The target was the ribosomal silencing factor RsfS, from the Terrabacteria group.

Target sequence: MFTRNVYNLNMSKSTILENYARMVTDIASENLGEEIVLLDTGEISLFSEFSILITGQTDRHLESLSQKIMREMKKSGNKIHHKEGSGKTGWILLDYFGLSVHILLDEKRNNYDLESLWSSAKEIVRIH

Starting nanobody, numbered sequentially along the chain: EVQLVESGGGLVQAGGSLRLSCVASGITLGIMALAWYRQPPGNERDWVATILFDQTAYADSVKGRFTVSRDNAKNTLYLQMNSLEPEDTATYYCWDAGHDIWGQGTLVTVSS

Computed backbone of the complex, before any changes:
């Protein structure tokens, strides 16, 4: 108990946010998200220190992934700042103030050249 | 009614400039990706530029000449096009990723 508390008290907010970002990638992987990428975008964006891309297979899969992520983040004490998009639109954004989670159908991810937006960002995790 | 309306197209001589506007009505422009595409006559629709939060990206053919921006107070996405070339002739479309809607297009013709 208190050893974990001591380590948490010494961690920076950036390190804590990265740990939550890694948790999101694990949740996505466990729930059949594909091509999961965690990027350090803090040097290229004032809005997001970390950005996550997750490919889902269907409209319903996007919604399921988003709901599972939101549930687990809420249990961890992370209040969502903004949500946009839907399974029907094929692209869901979950914004956790400094952490942006993008859940997309493959066609949206590929057709809109999203990798170009983050081409200079450092890739921290990639799960196929 | 929910729609995106592009404007600002027209005929311009090579080397000239135009500013395109994309005004949303019935919705607020999404905070997710907003983009410009163009369709040259007789060709497929090509990506031009994207803005997502404070980040922008451009097709190689327009880098340094075109600038995408947004004005949230006016619910408008812009494309500033400088140093226009005849190859830039196309119908230009805006796209709001968060709502997955397209505008009707505005024609840009660049004459030599």
């Amino acid at each position: 108990m208190f050893t974990r508390n001591v380590y948490n008290l010494n961690m920076s907010k950036s390190t804590i946010l990265e740990n939550y970002a890694r948790m999101v990638t694990d949740i996505a992987s466990e729930n059949l998200g594909e091509e999961i990428v965690l990027l350090d975008t803090g040097e290229i964006s004032l809005f997001s220190e970390f950005s996550i891309l997750i490919t889902g297979q269907t409209d319903r899969h996007l919604e399921s992934l988003s709901q599972k992520i939101m549930r687990e983040m809420k249990k961890s004490g992370n209040k969502i700042h903004h949500k946009e998009g839907s399974g029907k639109t094929g692209w869901i954004l979950l914004d956790y103030f400094g952490l942006s989670v993008h859940i997309l159908l493959d066609e949206k991810r590929n057709n809109y050249d999203l990798e170009s937006l983050w081409s200079s960002a450092k890739e921290i995790v990639r799960i196929h | 009614e929910v729609q995106l309306v592009e404007s600002g197209g027209g005929l311009v001589q090579a080397g000239g400039s135009l500013r395109l506007s994309c005004v949303a009505s019935g919705i607020t422009l999404g905070i997710m990706a907003l983009a410009w595409y163009r369709q040259p006559p007789g060709n497929e629709r090509d990506w031009v530029a994207t803005i997502l939060f404070d980040q922008t990206a451009y097709a190689d053919s327009v880098k340094g000449r075109f600038t995408v921006s947004r004005d949230n107070a006016k619910n408008t996405l812009y494309l500033q096009m400088n140093s226009l070339e005849p190859e830039d002739t196309a119908t230009y479309y805006c796209w709001d990723a968060g709502h997955d809607i397209w505008g009707q297009g505005t024609l840009v013709t660049v004459s030599s």

All structures and outcomes were computed rather than measured, with each effect inferred by comparing predicted interfaces.

## Round 1: Phe53Asn

The binder's Phe53, in CDR2, rested against the target's Phe47 and Leu93. The predicted effect of Phe53Asn was to leave binding about as it was, and the swap was not adopted. Asparagine still reached Phe47 but not Leu93, suggesting that the latter contact contributed little.

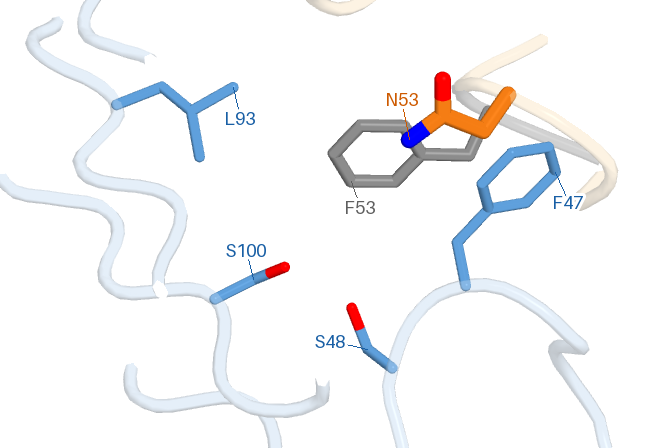
Phe53Asn, with the old side chain gray, the new one orange, and target residues including Phe47 and Leu93 blue. Throughout, dashed lines are the polar contacts of just the one model drawn; the discussion ignores those that don't recur across predictions.

## Round 2: Gly30Asp

In CDR1, Gly30 only grazed the target's Glu84. Gly30Asp probably left the binder holding the target less tightly. The aspartate found no steady partner, and the binder's Ile31 and Met32 lost their backbone hydrogen bonds to Glu84, although CDR3 gained bonds to Glu84 and the target's Thr89. Charge repulsion or reduced loop flexibility may have been responsible.

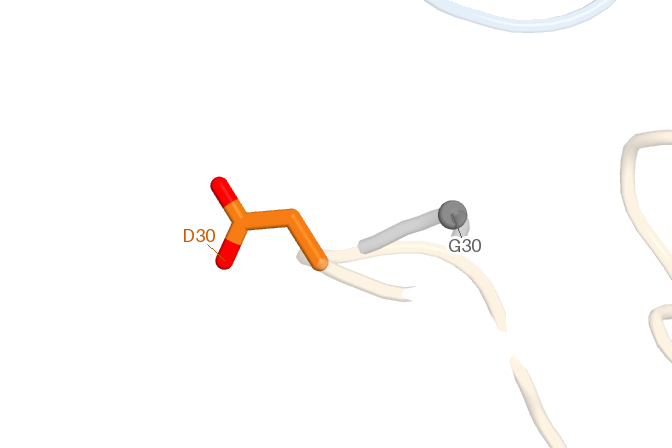
Gly30Asp, with the old binder laid onto the new pose and no target residue near enough to draw.

## Round 3: Asp100Tyr

The binder's Asp100, in CDR3, touched the target's Thr89 and formed a salt bridge with its Lys108. For Asp100Tyr, the predicted binding verdict was unfavorable. The variant could not be placed reliably on the target, but a neutral ring would be unable to supply the charge that paired with the lysine.

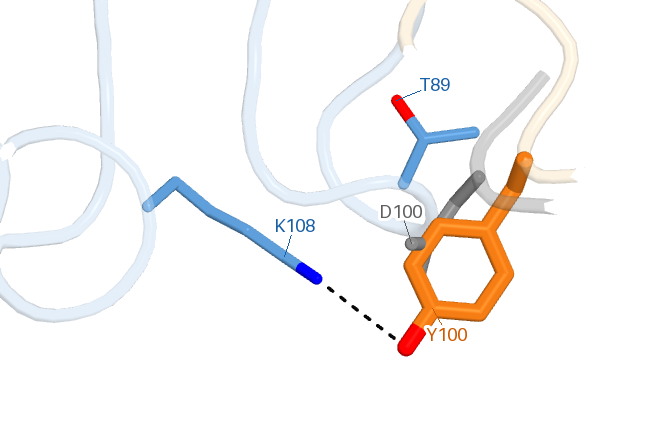
Asp100Tyr beside the target's Thr89 and Lys108.

## Round 4: Gly30Asn

Gly30Asn put a neutral amide where the binder's glycine brushed the target's Glu84. Its computed effect was to weaken binding, and no dependable pose emerged. Since asparagine and aspartate both fared poorly, charge alone seemed an insufficient explanation. The loop may have needed glycine's small size or backbone freedom.

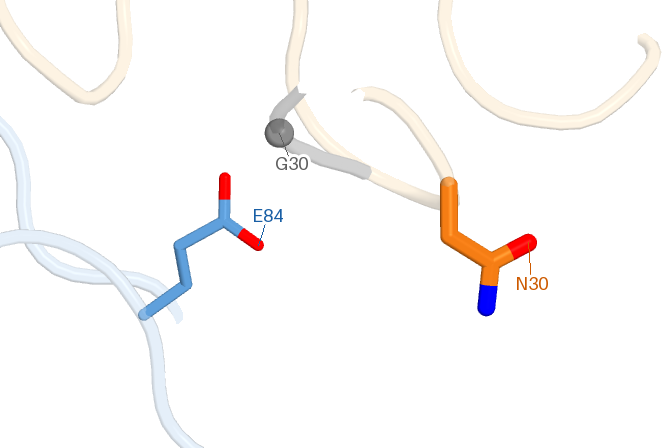
Gly30Asn near the target's Glu84, with the variant laid onto the earlier design's pose.

## Round 5: Met32Tyr

Met32, in CDR1, lay against the target's Glu84, Trp91 and Leu93, and its backbone hydrogen-bonded to Glu84. Met32Tyr was expected to leave the binder less tightly bound. With no trustworthy pose, the cause was uncertain, though a bulky, rigid ring might have crowded this stretch of the target's strands.

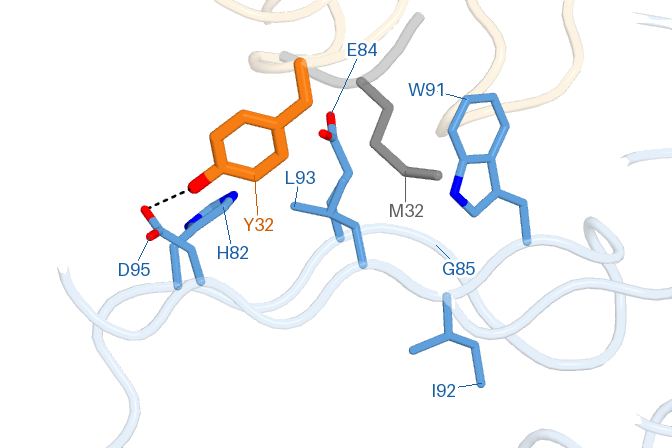
Met32Tyr among target residues including Glu84, Trp91 and Leu93.

## Round 6: Asp54Arg, Gly98His and Asp100Gln

Three binder residues changed together. Asp54, in CDR2, hydrogen-bonded to the target's Ser45 and Leu46 backbone and touched its Phe47. In CDR3, Gly98 skimmed the target's Glu84, Gly85 and Thr89, while Asp100 paired with its Lys108. The predicted verdict was strongly unfavorable, and the binding geometry was unresolved. Removing two acids and adding bulk could have disturbed both loops, but no single swap could be blamed.

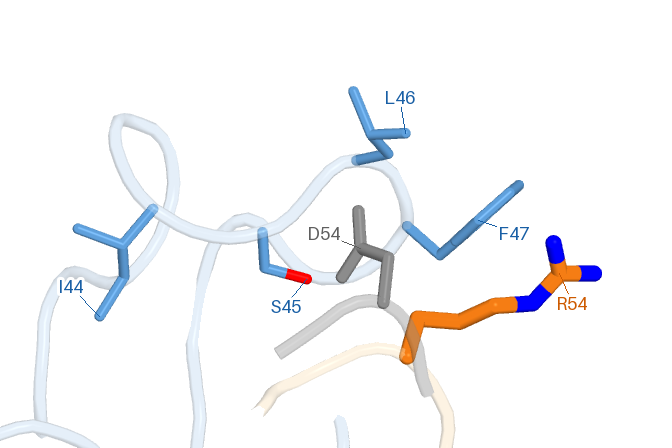
Asp54Arg beside the target's Ile44, Ser45, Leu46 and Phe47.

## Round 7: Phe53Tyr

Phe53Tyr added a hydroxyl to the binder ring that lay on the target's Phe47 and Leu93. It was predicted to strengthen binding, and the variant became the working design. Tyrosine kept Phe47, traded Leu93 for the target's Ser100, and hydrogen-bonded to the target's Asp95. The gain plausibly came from carrying a donor far enough to reach that acid, which the shorter asparagine had not done.

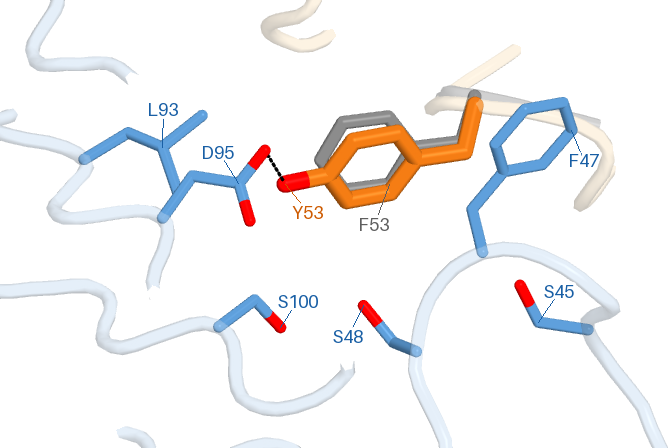
Phe53Tyr with target residues including Phe47, Leu93, Asp95 and Ser100.

## Round 8: Asp100Gln

Asp100Gln, now made alone, neutralized the binder residue that met the target's Thr89 and Lys108. In the prediction, it left the binder attached less tightly. Glutamine kept the Thr89 contact but lost the salt bridge, and the binder's Gln55 also lost a hydrogen bond to the backbone of the target's Leu117. Together with the tyrosine result, this pointed to a need for negative charge at position 100.

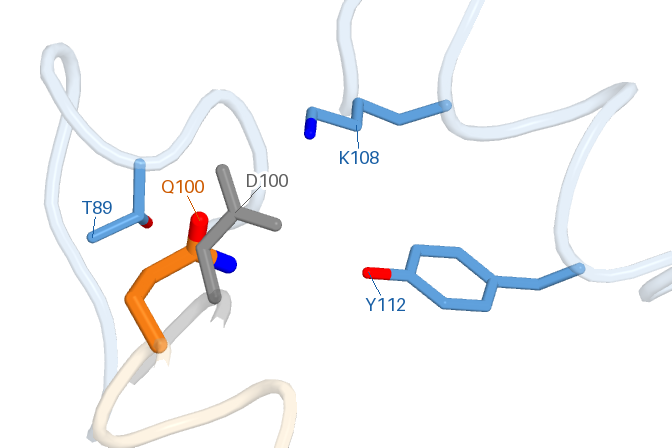
Asp100Gln with the target's Thr89, Lys108 and Tyr112.

## Round 9: Thr50Ser, Asp96Asn and His99Pro

The binder's Thr50, in CDR2, packed against the target's Leu117. In CDR3, Asp96 sat near the like-charged target residue Glu84, and His99 just reached the target's Thr89. The computed verdict on the three swaps was markedly unfavorable. Serine only brushed Leu117 and the target's Tyr112, asparagine had no steady contact, and proline stayed marginal. Binder contacts with the target's Asp113 and Ser116 also disappeared. Losing threonine's methyl group or constraining CDR3 with proline may have outweighed any relief of repulsion.

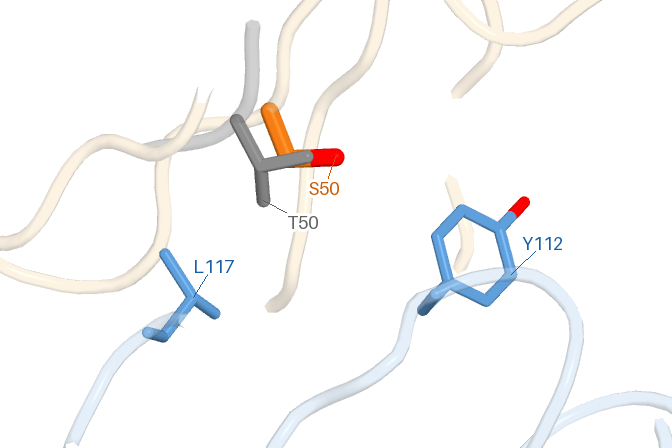
Thr50Ser near the target's Tyr112 and Leu117.

## Round 10: Gly98Ala

Gly98, in CDR3, made only glancing contact with the target's Glu84, Gly85 and Thr89. The modelled effect of Gly98Ala was to strengthen binding, so it joined Tyr53 in the working design. Alanine settled against Glu84, and the binder's Asp96 no longer lay close to that acid. A single methyl group apparently filled a small gap and may have eased the repulsion.

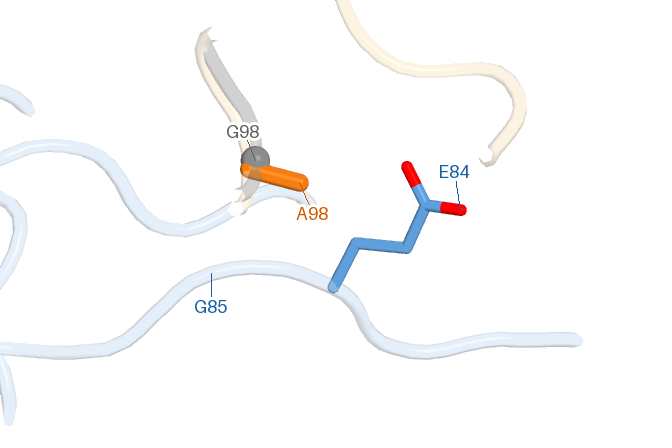
Gly98Ala beside the target's Glu84 and Gly85.

## Round 11: Gly30Ser

Gly30Ser placed a small polar side chain in CDR1, where glycine had scarcely met the target's Glu84. It probably left the binder gripping the target less tightly. Serine made the same faint contact, so the contacts did not explain the result, although it fitted a loop that preferred glycine.

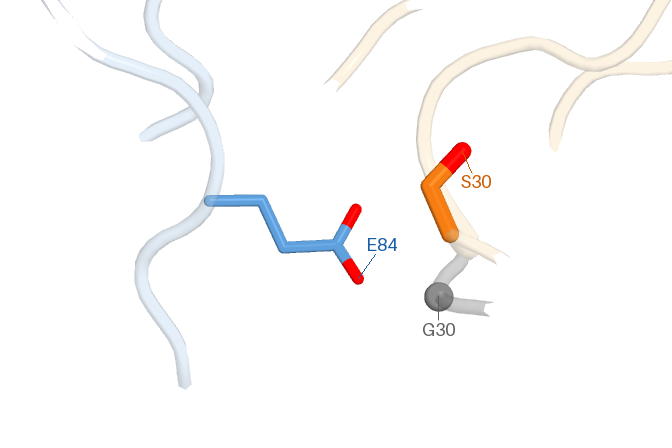
Gly30Ser near the target's Glu84.

## Round 12: Tyr53Trp, Asp54Ser and His99Leu

The binder's Tyr53 touched the target's Phe47 and Ser100 and hydrogen-bonded to its Asp95. Next to it, Asp54 bonded to the target's Ser45 and Leu46, while His99 in CDR3 grazed the target's Thr89. For these swaps, the predicted verdict was heavily unfavorable, with no reliable placement of the binder. Changing two hydrogen-bonding CDR2 residues at once was a plausible cause, but the three effects could not be separated.

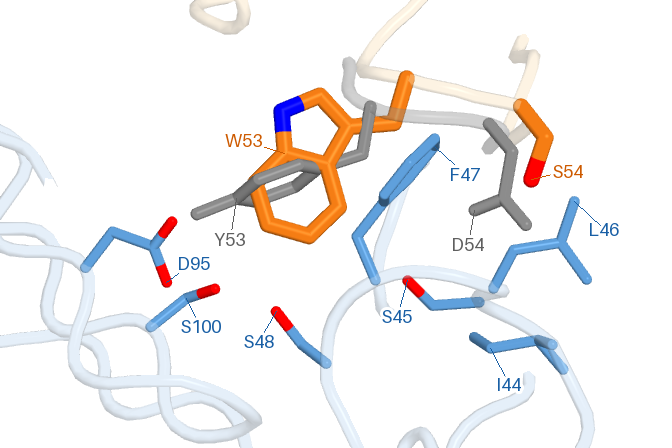
Tyr53Trp and Asp54Ser with target residues including Ser45, Leu46, Phe47 and Asp95.

## Round 13: Ala33Trp

Ala33, in CDR1, touched only the target's Trp91. Ala33Trp was computed to weaken binding and was set aside. The indole reached the target's Trp91, Leu104, Tyr112 and Leu114, but the binder's Tyr53 lost its hydrogen bond to the target's Asp95, and its Ile31 left the target's Leu93. The ring seemed to suit this hydrophobic patch, yet fitting it in apparently displaced useful contacts elsewhere.

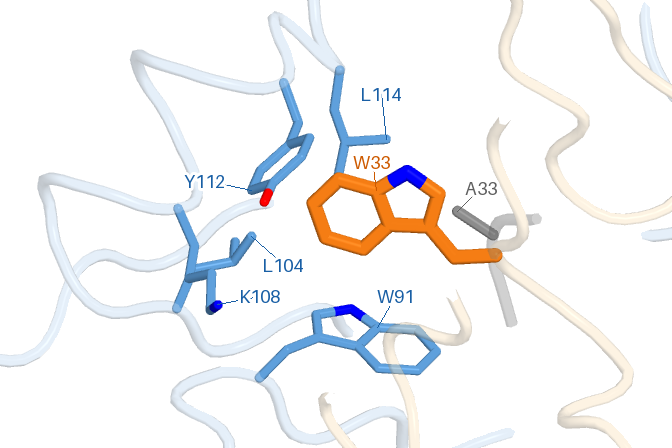
Ala33Trp among the target's Trp91, Leu104, Tyr112 and Leu114.

## Round 14: Met32Gly

In the working design, Met32 lay against the target's Glu84, Trp91, Ile92 and Leu93, with a backbone hydrogen bond to Glu84. Met32Gly was predicted to leave the binder more tightly bound, and it was carried forward. Only the backbone bond remained, so added contacts could not account for the gain. Relief of crowding would fit both this result and the poorer showing of tyrosine.

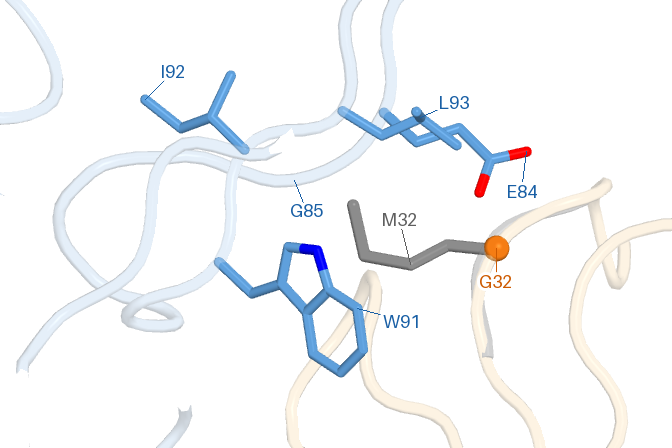
Met32Gly with target residues including Glu84, Trp91, Ile92 and Leu93.

## Round 15: Gly30Ser with Gly32 present

Gly30Ser was repeated in the altered CDR1, where Gly30 still only skimmed the target's Glu84. The modelled verdict was unfavorable. Serine gained no contact of its own, while the binder's Ala98 acquired a backbone bond to the target's Thr89 and its Ile31 lost touch with the target's Asp95. These shifts offered no clear explanation, but the preference for glycine had survived a nearby change.

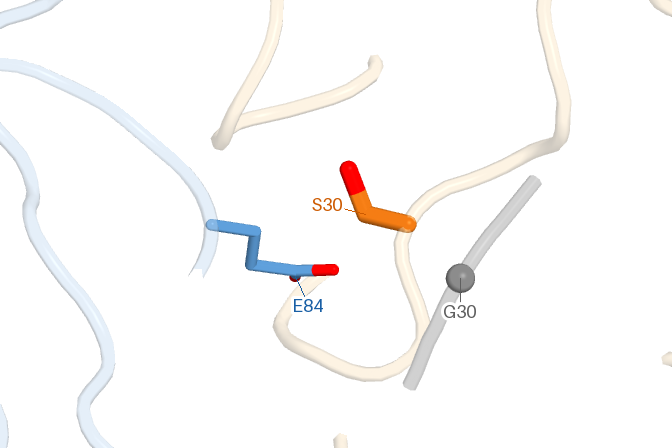
Gly30Ser beside the target's Glu84.

## Round 16: Ala98His

The binder's Ala98 rested on the target's Glu84. The expected effect of Ala98His was to weaken binding. Histidine touched the target's Glu84, Trp91 and Leu93, with hydrogen bonds involving its Thr89 and Trp91 backbone, but the binder's Trp95 came away from Trp91. The site appeared to accept a methyl group more readily than a ring, despite the ring's extra contacts.

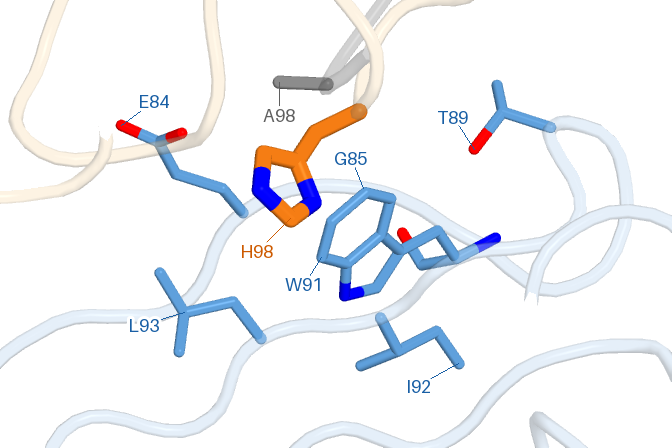
Ala98His with target residues including Glu84, Thr89, Trp91 and Leu93.

## Round 17: Ala33Trp, Leu34Met and Ala57Ser

In CDR1, Ala33 touched the target's Trp91, and Leu34 had no steady target contact. In CDR2, Ala57 lay against the target's Ser116 and Leu117. Together, the swaps probably left the binder holding the target more tightly, and all three entered the working design.

Trp33 again spanned the target's Trp91, Leu104, Tyr112 and Leu114, Met34 made no steady contact, and Ser57 added a hydrogen bond to Ser116. The binder's Ile31 and Asp54 lost bonds to the target's Glu84 and Ser45, respectively, but this time Tyr53 kept its bond to the target's Asp95. Gly32 or Met34 may have helped accommodate the tryptophan, though no variant isolated the source of the gain.

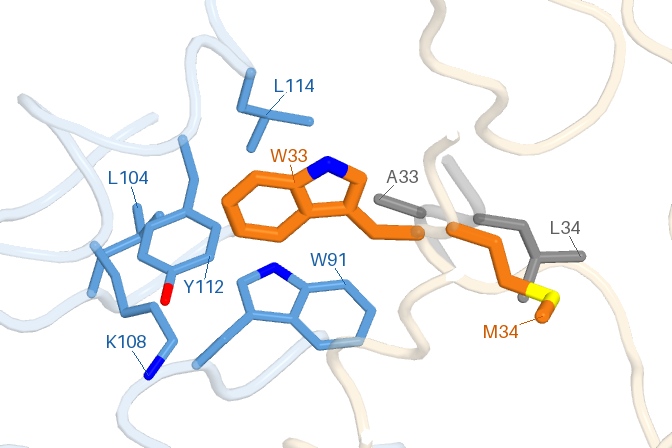
Ala33Trp and Leu34Met, shown with the target's Trp91, Leu104, Tyr112 and Leu114.

## Round 18: Asp54Ser, Gln55Leu and Ser57Tyr

These swaps all fell in CDR2. Asp54 now lay against the target's Leu46 and Phe47, Gln55 touched its Ser45 and hydrogen-bonded to its Trp118, and Ser57 bonded to its Ser116 beside Leu117. The predicted verdict was unfavorable, and the working design stood. Ser54 only brushed Phe47, Leu55 packed against the target's Ile44, Ser45 and Trp118, and Tyr57 still touched Ser116 and Leu117. Both hydrogen bonds were gone, and nonpolar contact seemed not to replace them, though the individual effects remained unknown.

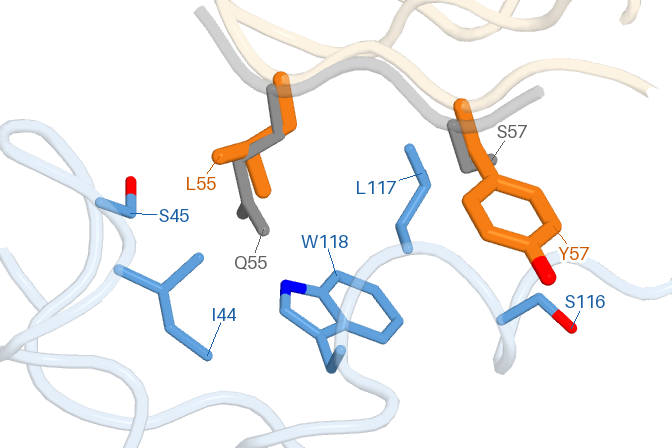
Gln55Leu and Ser57Tyr with the target's Ile44, Ser45, Ser116, Leu117 and Trp118.

## The resulting design and the target's preferences

The best design overall came from round 17 and carried Met32Gly, Ala33Trp, Leu34Met, Phe53Tyr, Ala57Ser and Gly98Ala. It was predicted to bind far better than the starting nanobody, with a confidently modelled interface.

Its sequence was: EVQLVESGGGLVQAGGSLRLSCVASGITLGIGWMAWYRQPPGNERDWVATILYDQTSYADSVKGRFTVSRDNAKNTLYLQMNSLEPEDTATYYCWDAAHDIWGQGTLVTVSS

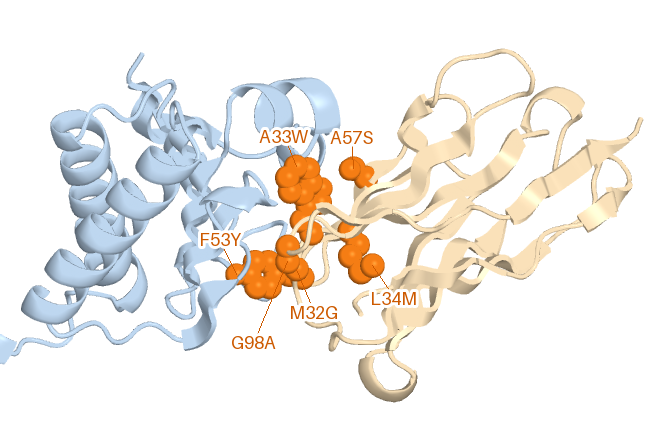
The whole final complex, with the target pale blue, the binder pale orange, and side chains differing from the start as orange spheres.

The predictions favored a binder that covered the target's hydrophobic surface and met the surrounding polar groups. The binder's Trp33, Trp95, Ala97 and Trp102 covered the patch around the target's Trp91 and Tyr112, although Trp33 was favored only alongside other changes. Its Thr50 and Leu52 lay on the target's Leu117, with Leu52 also reaching His102 and Trp118.

Among the binder's polar positions, the clearest predicted preferences were tyrosine at 53, reaching the target's Asp95, and aspartate at 100, paired with its Lys108. Hydrogen bonds from Gln55 and Ser57 to the target's Trp118 and Ser116, and retention of the binder's Asp54, were supported only by combined swaps. Near the target's Glu84, the predictions favored small binder residues: glycine at 30 and 32, and alanine at 98. They disfavored every replacement tried for Gly30, rings at 32 or 98, loss of the charge at 100, and bulk that gained local contacts at the expense of established ones.